Student: The target is an IrrE N-terminal-like domain-containing protein from Clostridiaceae: MFIEEYIQRKVKRLIKKAGTSNPEGIIKTRLKSADFKYVPLCKNINGYYIYISGKKKIIRVNSELKGAEKQFVVLHETGHCILDHRGIILLDRSNSISKLKEEYDADLFAACSFKIYNNINKFNLNNICMPEYIRSLVNKFL

The starting minibinder is: MASELLEKSDKGVHIKTDSFIEAILEGDESIEKTISLIKKYLNEDQADAFDMAVEELREYRKNN

Co-folded model of the target and the binder:
């Protein structure tokens, strides 16, 4: 099974159980283990994620983020939580795709979720405003 | 070495050791040298975010 298929199955199940594809709604309804907040951060830092235990994670997202970038970063951090990634993970502001497996898997999780929330399909993909690295990742699920 | 404690990428930094997080949560004062070592591999913005993350863990310890 390709990693994209595995991620897609997890995302669809999560959204079904949450009853919403809204990024903040998913956290509120399904991620009770995550202490989620928007916080002021340096412009070059999108957020951080901390694994404390299976029942406790910390997610902080830069309060200056807006639009598609905000949605994607929230979903990226949600991905770390759902995939049970460990450690302290600092997320830079970047337009590239990481070669680290856990970051790539969180990006795939975010892209799949972002696609569903924004009703993106192969016919409208190039007409919706989004950063190009997000478009590239979303395309993997079309 | 701190390089054994972290991985860097184009998108950020992973500090990966469960023992480091546990040491902070237990209040182990010897961890301060490890924190300083890790910060040598971080740029200023990453170091500020790392300081915030360490403080999150210390606040969690105080309340749990």
């Amino acid at each position: 099974m390709f990693i994209e298929e595995y991620i897609q199955r997890k995302v669809k199940r999560l959204i079904k159980k949450a009853g919403t594809s809204n990024p903040e709604g998913i956290i509120k309804t399904r991620l009770k283990s995550a202490d989620f907040k928007y916080v002021p951060l340096c412009k070059n830092i999108n957020g951080y994620y901390i694994y404390i235990s299976g029942k406790k994670k910390i997610i902080r997202v830069n309060s200056e983020l807006k639009g598609a970038e905000k949605q994607f970063v929230v979903l990226h951090e949600t991905g770390h939580c759902i995939l049970d990634h460990r450690g302290i993970i600092l997320l830079d502001r970047s337009n590239s795709i990481s070669k680290l497996k856990e970051e790539y898997d969180a990006d795939l999780f975010a892209a799949c979720s972002f696609k569903i929330y924004n009703n993106i399909n192969k016919f409208n993909l190039n007409n919706i405003c989004m950063p190009e690295y997000i478009r590239s990742l979303v395309n993997k699920f079309l | 070495m701190a390089s054994e404690l972290l991985e860097k990428s184009d998108k950020g930094v992973h500090i990966k050791t469960d023992s480091f997080i546990e040491a902070i949560l237990e209040g182990d004062e010897s961890i301060e040298k490890t924190i300083s070592l890790i910060k040598k591999y971080l740029n200023e913005d990453q170091a500020d975010a790392f300081d915030m993350a360490v403080e999150e863990l210390r606040e969690y310890r105080k309340n749990n």

Where do they meet?

Tutor: The binder's second strand pairs with the target strand from Ile88 to Asp92, while its third helix covers target Ile45, Tyr48, Ile50 and Ile52. Every structure and effect on binding here comes from computation, not experiment.

Student: What's the verdict on the binder replacements aspartate 10 to phenylalanine, histidine 14 to methionine and glutamine 46 to tryptophan?

Tutor: Unfavourable, with much weaker predicted binding. All three new side chains find packing, but hydrogen bonds to target Glu103 and Asp92 disappear, and binder Ile15 loses its hold on target Ile88 and Leu90.

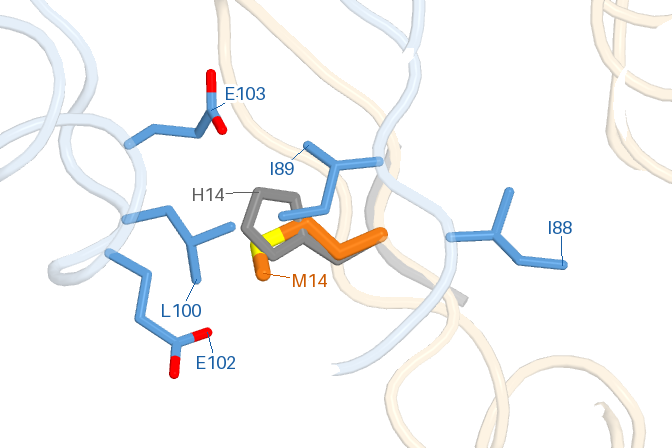
Histidine 14 to methionine near target Ile89, Glu102 and Glu103, with the old side chain gray, the new orange and the target blue. The close-ups each come from a single predicted structure, whose polar contacts are dashed; the discussion ignores those that don't recur across predictions.

Student: Would you keep or drop lysine 8 to isoleucine, histidine 14 to isoleucine and glutamate 56 to aspartate?

Tutor: Keep it; predicted binding improves, making this candidate the incumbent. On the second strand, Ile14 trades target Glu103 for Leu100 while retaining Ile89, plausibly a better hydrophobic match. The shorter Asp56 preserves the helix's hydrogen bond to target Tyr48 and salt bridge to Arg60, and Ile8 only grazes the target. No replacement can be credited alone.

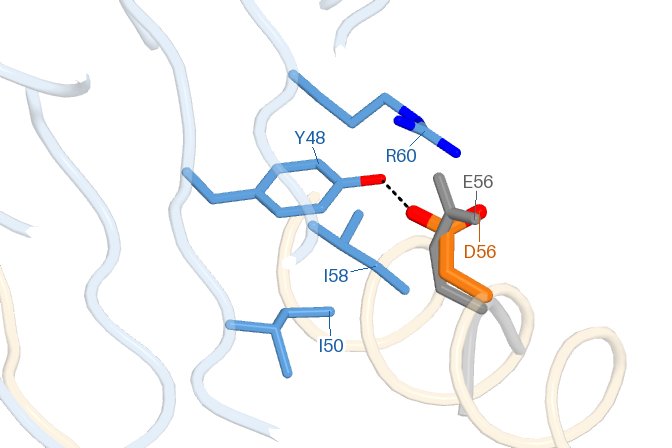
Glutamate 56 to aspartate beside target Tyr48, Ile58 and Arg60.

Student: Where do glycine 12 to histidine, valine 13 to phenylalanine and isoleucine 15 to serine land relative to the incumbent?

Tutor: Below it, by prediction. The strands stay paired and His12 reaches target Glu103, but small, polar Ser15 no longer packs against target Ile88 and Leu90, a likely cost.

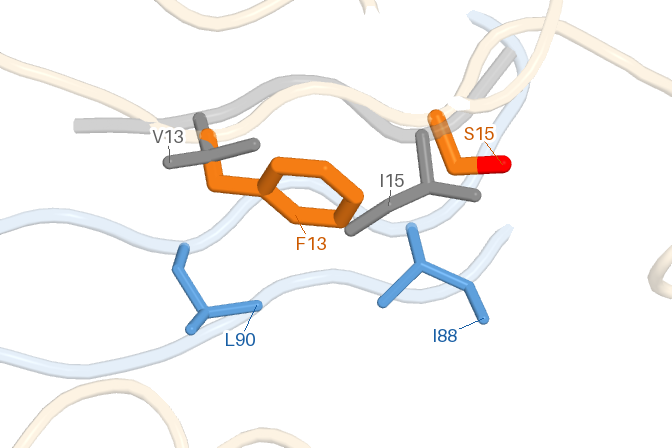
Valine 13 to phenylalanine and isoleucine 15 to serine beside target Ile88 and Leu90.

Student: What's the verdict on isoleucine 15 to glutamine, leucine 42 to glycine and alanine 49 to glycine?

Tutor: Unfavourable: modelled binding weakens. Gln15 gives up the same hydrophobic packing, and Gly49 loses target Ile45 and may loosen the third helix. Binder Asp18 also loses its salt bridge to target Arg86.

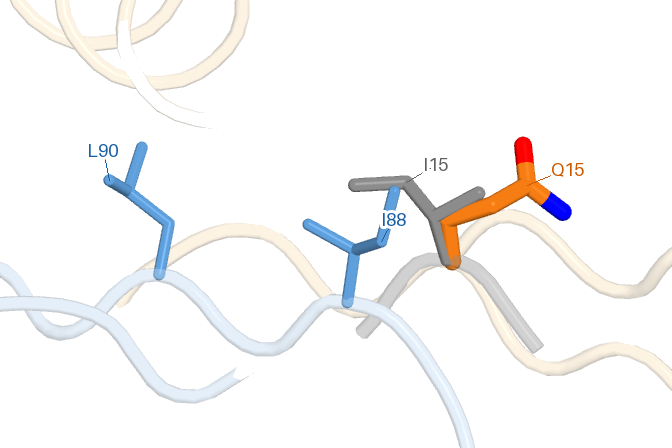
Isoleucine 15 to glutamine beside target Ile88 and Leu90.

Student: Keep or drop isoleucine 8 to valine, serine 9 to asparagine and phenylalanine 50 to threonine?

Tutor: Drop it; binding is expected to suffer. Asn9 still meets target Leu100, and the other two positions had little contact to lose. The cost may be indirect, since binder Lys11 and Ile15 both shed packing.

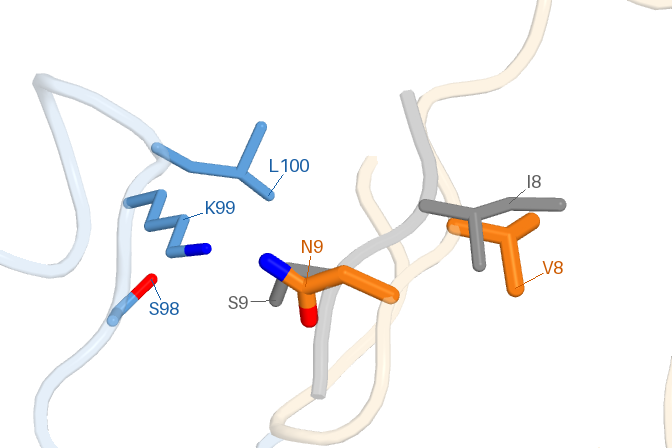
Serine 9 to asparagine and isoleucine 8 to valine near target Leu100.

Student: Where do isoleucine 21 to methionine, phenylalanine 50 to tyrosine and leucine 57 to histidine land?

Tutor: Far below the incumbent in the predictions. Tyr50 gains target Ile88, but Met21, in the first helix, leaves target Gly87 and Ile88. His57 merely brushes target Ile50 and Ile52, a greasy patch that probably suits leucine better.

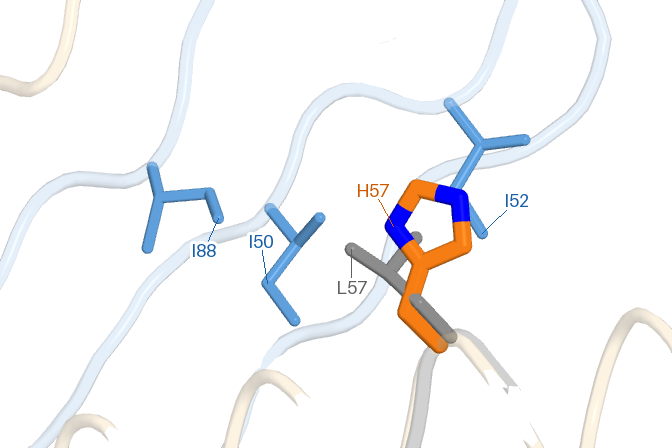
Leucine 57 to histidine near target Ile50, Ile52 and Ile88.

Student: Your verdict on aspartate 10 to glutamine, lysine 11 to tyrosine and valine 13 to tryptophan?

Tutor: Unfavourable, with weaker computed binding. The binder loop loses its backbone hydrogen bond to target Ser94, and uncharged Tyr11 cannot keep the salt bridge to target Asp107. Trp13 takes over target Ile88 and Leu90, perhaps crowding out binder Ile15.

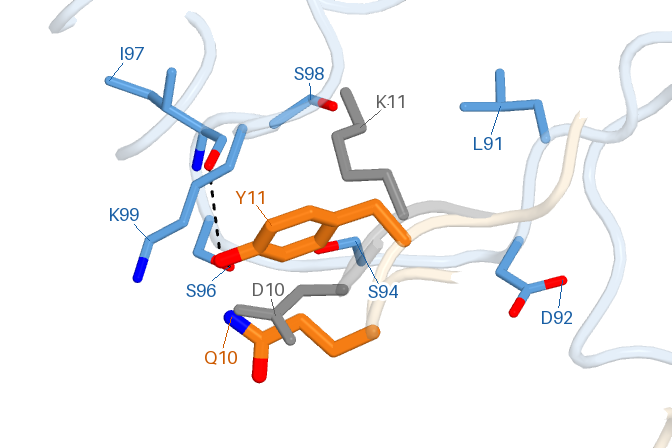
Lysine 11 to tyrosine and aspartate 10 to glutamine near target Ser94, Ser96 and Ile97.

Student: Would you keep glutamate 7 to aspartate, isoleucine 15 to alanine and aspartate 45 to glutamate?

Tutor: Drop it; predicted binding suffers badly. Asp7 retains target Leu100, and Glu45 adds hydrogen bonds to the backbone of target Lys43 and Asn44. Ala15, however, loses the packing on target Ile88 and Leu90, which may outweigh those gains.

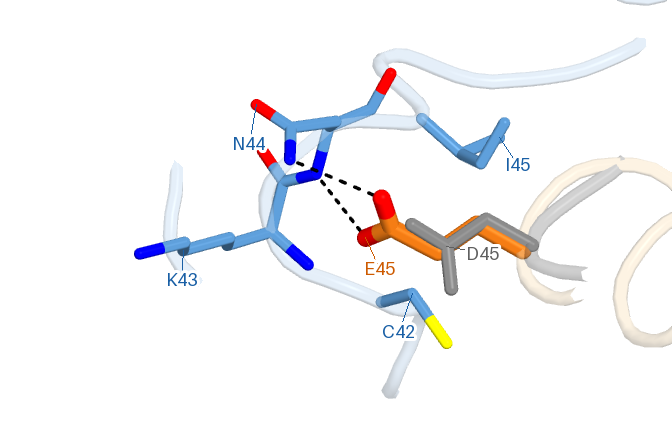
Aspartate 45 to glutamate beside target Lys43 and Asn44.

Student: Where do aspartate 10 to glutamate, aspartate 45 to phenylalanine and phenylalanine 50 to isoleucine land?

Tutor: Below the incumbent, as modelled. Glu10 loses the backbone bond to target Ser94, and Phe45 has no polar side chain to offer target Asn44. Ile50 gains packing on target Leu90 while binder Ile15 loses it.

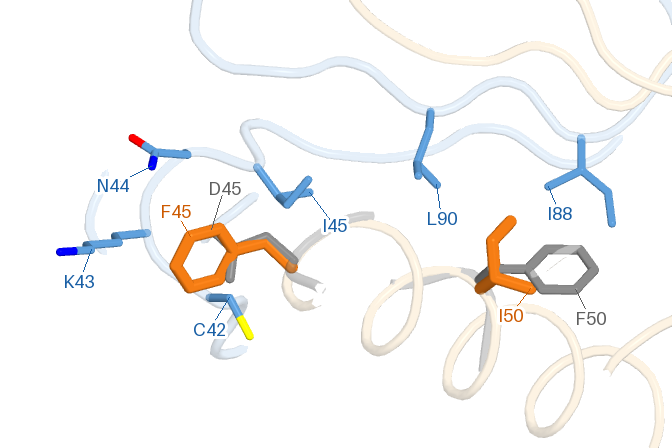
Aspartate 45 to phenylalanine and phenylalanine 50 to isoleucine near target Asn44 and Leu90.

Student: What's the verdict on phenylalanine 20 to lysine, phenylalanine 50 to methionine and alanine 53 to isoleucine?

Tutor: Unfavourable: predicted binding falls. Met50 and Ile53 add helix contacts with target Leu90 and Ile88, but charged Lys20 abandons target Ile88, where the aromatic ring rested. Added hydrophobic contact is evidently no guarantee.

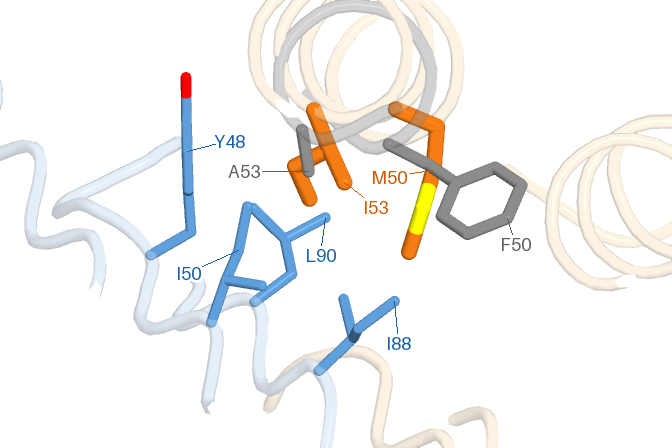
Alanine 53 to isoleucine and phenylalanine 50 to methionine near target Tyr48, Ile88 and Leu90.

Student: Keep or drop glutamate 7 to valine, aspartate 10 to alanine and valine 13 to phenylalanine?

Tutor: Drop it; computed binding weakens. Val7 removes a like charge near target Glu102, but Ala10 loses the bond to target Ser94. Phe13 settles on target Leu90, possibly at binder Ile15's expense.

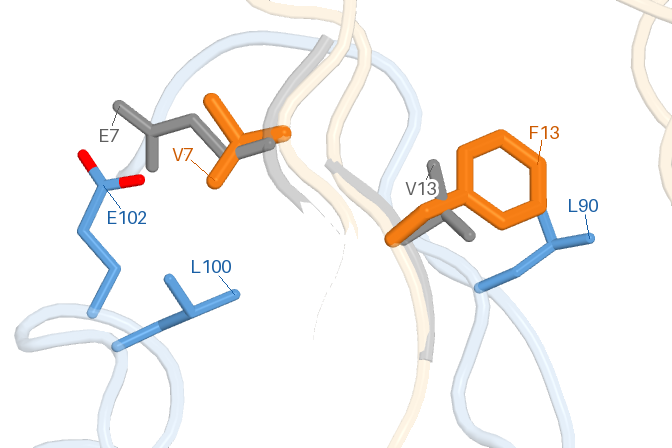
Valine 13 to phenylalanine and glutamate 7 to valine near target Leu90, Leu100 and Glu102.

Student: Where do phenylalanine 20 to tryptophan, leucine 57 to glutamine and tyrosine 60 to phenylalanine land?

Tutor: Far below the incumbent in predicted binding. The original residues touch target Ile88, Ile50, Ile52 and Lys56, but this candidate cannot be placed reliably, so contacts cannot explain the fall.

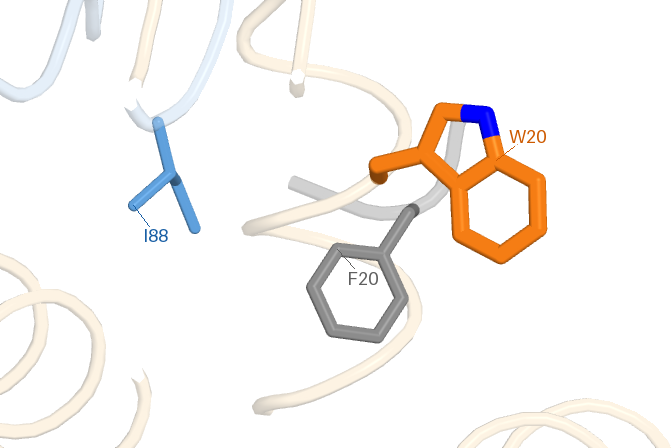
Phenylalanine 20 to tryptophan near target Ile88, laid onto the incumbent's pose.

Student: Your verdict on leucine 6 to isoleucine, serine 9 to glycine and aspartate 10 to proline?

Tutor: Favourable: predicted binding improves, and this becomes the incumbent. Pro10 exchanges the bond to target Ser94 for packing on target Ser96 and Lys99, so that bond appears dispensable. Gly9 eases off target Leu100, and Ile6 makes no lasting contact. Binder Gly12 gains a backbone bond to target Asp92, and binder Val13 packs against target Leu90. Flexible glycine beside rigid proline may shape a turn that seats the strand better.

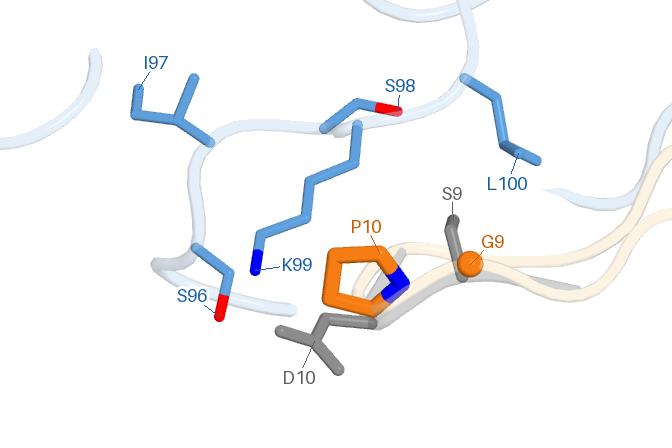
Aspartate 10 to proline and serine 9 to glycine near target Ser96, Lys99 and Leu100.

Student: Would you keep alanine 2 to valine, serine 3 to alanine and aspartate 18 to methionine?

Tutor: Drop it; modelled binding suffers. The first two lie off the interface. In its loop, Met18 touches target Tyr51 and Arg86 but forfeits the salt bridge, and the recent contacts of binder Gly12 and Val13 vanish.

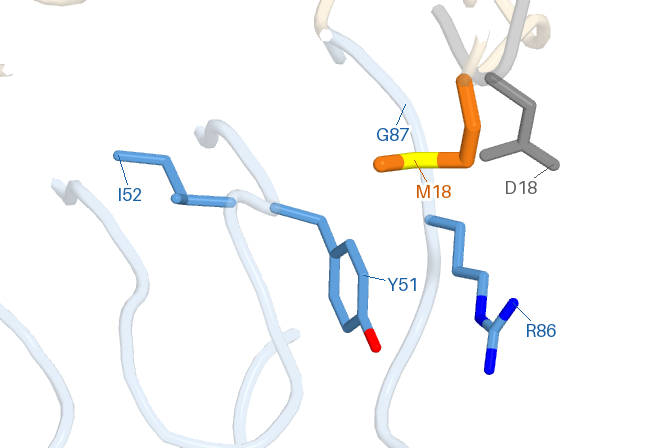
Aspartate 18 to methionine beside target Tyr51 and Arg86.

Student: Where do valine 13 to phenylalanine, isoleucine 14 to leucine and aspartate 45 to alanine land?

Tutor: Far below the incumbent, by prediction. Phe13 retains target Leu90, but Leu14 loses target Leu100 and Glu102, suggesting that shape matters alongside hydrophobicity. Ala45 gives up the hydrogen bond to target Asn44.

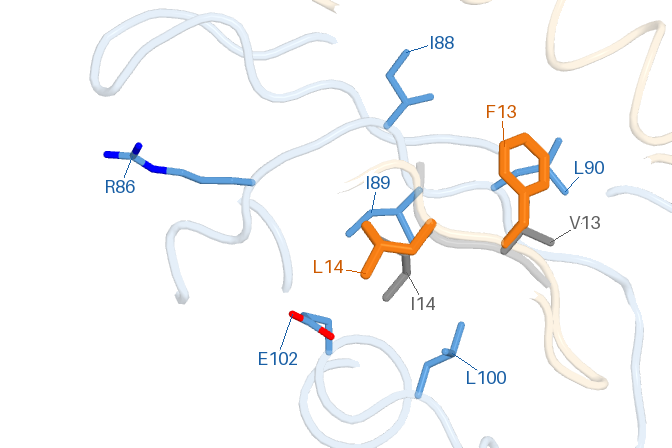
Isoleucine 14 to leucine and valine 13 to phenylalanine near target Ile89, Leu90 and Leu100.

Student: What's the verdict on isoleucine 14 to lysine, isoleucine 15 to tryptophan and aspartate 18 to glutamate?

Tutor: Unfavourable, with much weaker predicted binding. Lys14 gains a salt bridge to target Glu102 but loses target Leu100. Trp15 and Glu18 keep their predecessors' partners, so the contacts only partly explain so large a drop.

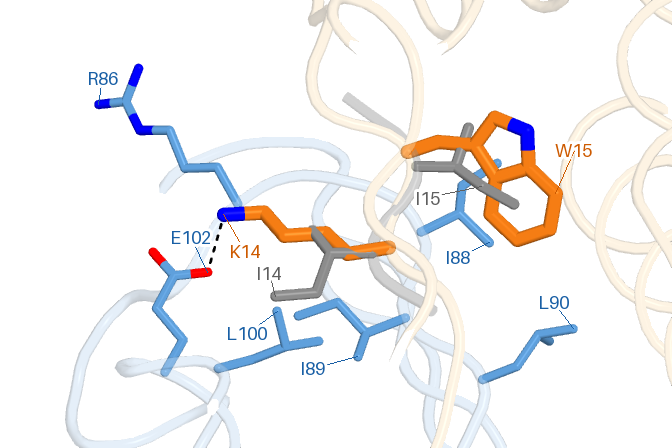
Isoleucine 14 to lysine and isoleucine 15 to tryptophan near target Ile88, Leu100 and Glu102.

Student: Which design comes out best?

Tutor: The predicted best carries Ile8, Ile14 and Asp56, joined later by Ile6, Gly9 and Pro10: MASELIEIGPKGVIIKTDSFIEAILEGDESIEKTISLIKKYLNEDQADAFDMAVEDLREYRKNN

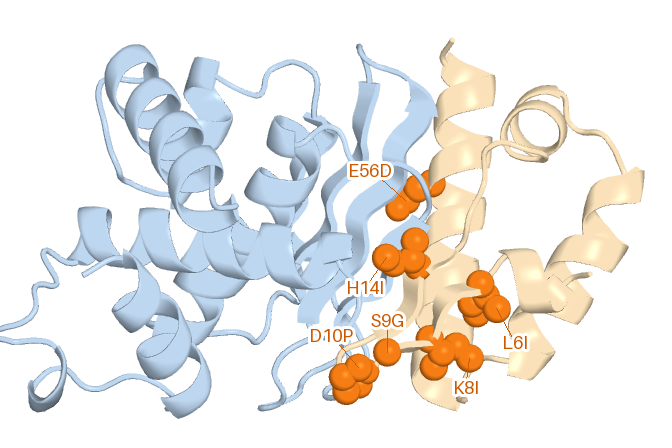
The final complex, with the target pale blue, the binder pale orange and changed side chains as orange spheres.

Student: What does this target want from a binder?

Tutor: The predictions favour a paired strand of beta-branched hydrophobic residues, Val13, Ile14 and Ile15, against target Ile88, Ile89, Leu90 and Leu100. They favour Gly9 and Pro10 leading into it, and flanking charges: Lys11 for target Asp107 and Asp18 for target Arg86. On the third helix, they favour Asp45 bonding to target Asn44, Asp56 engaging target Tyr48 and Arg60, and Met52, Leu57 and Tyr60 covering the hydrophobic strands.

Candidates fare worse with aromatics at binder position 13, small or polar residues at 15, polar residues at 57, or replacements of Asp45 or Phe50. Because the replacements come in groups, each preference remains an inference.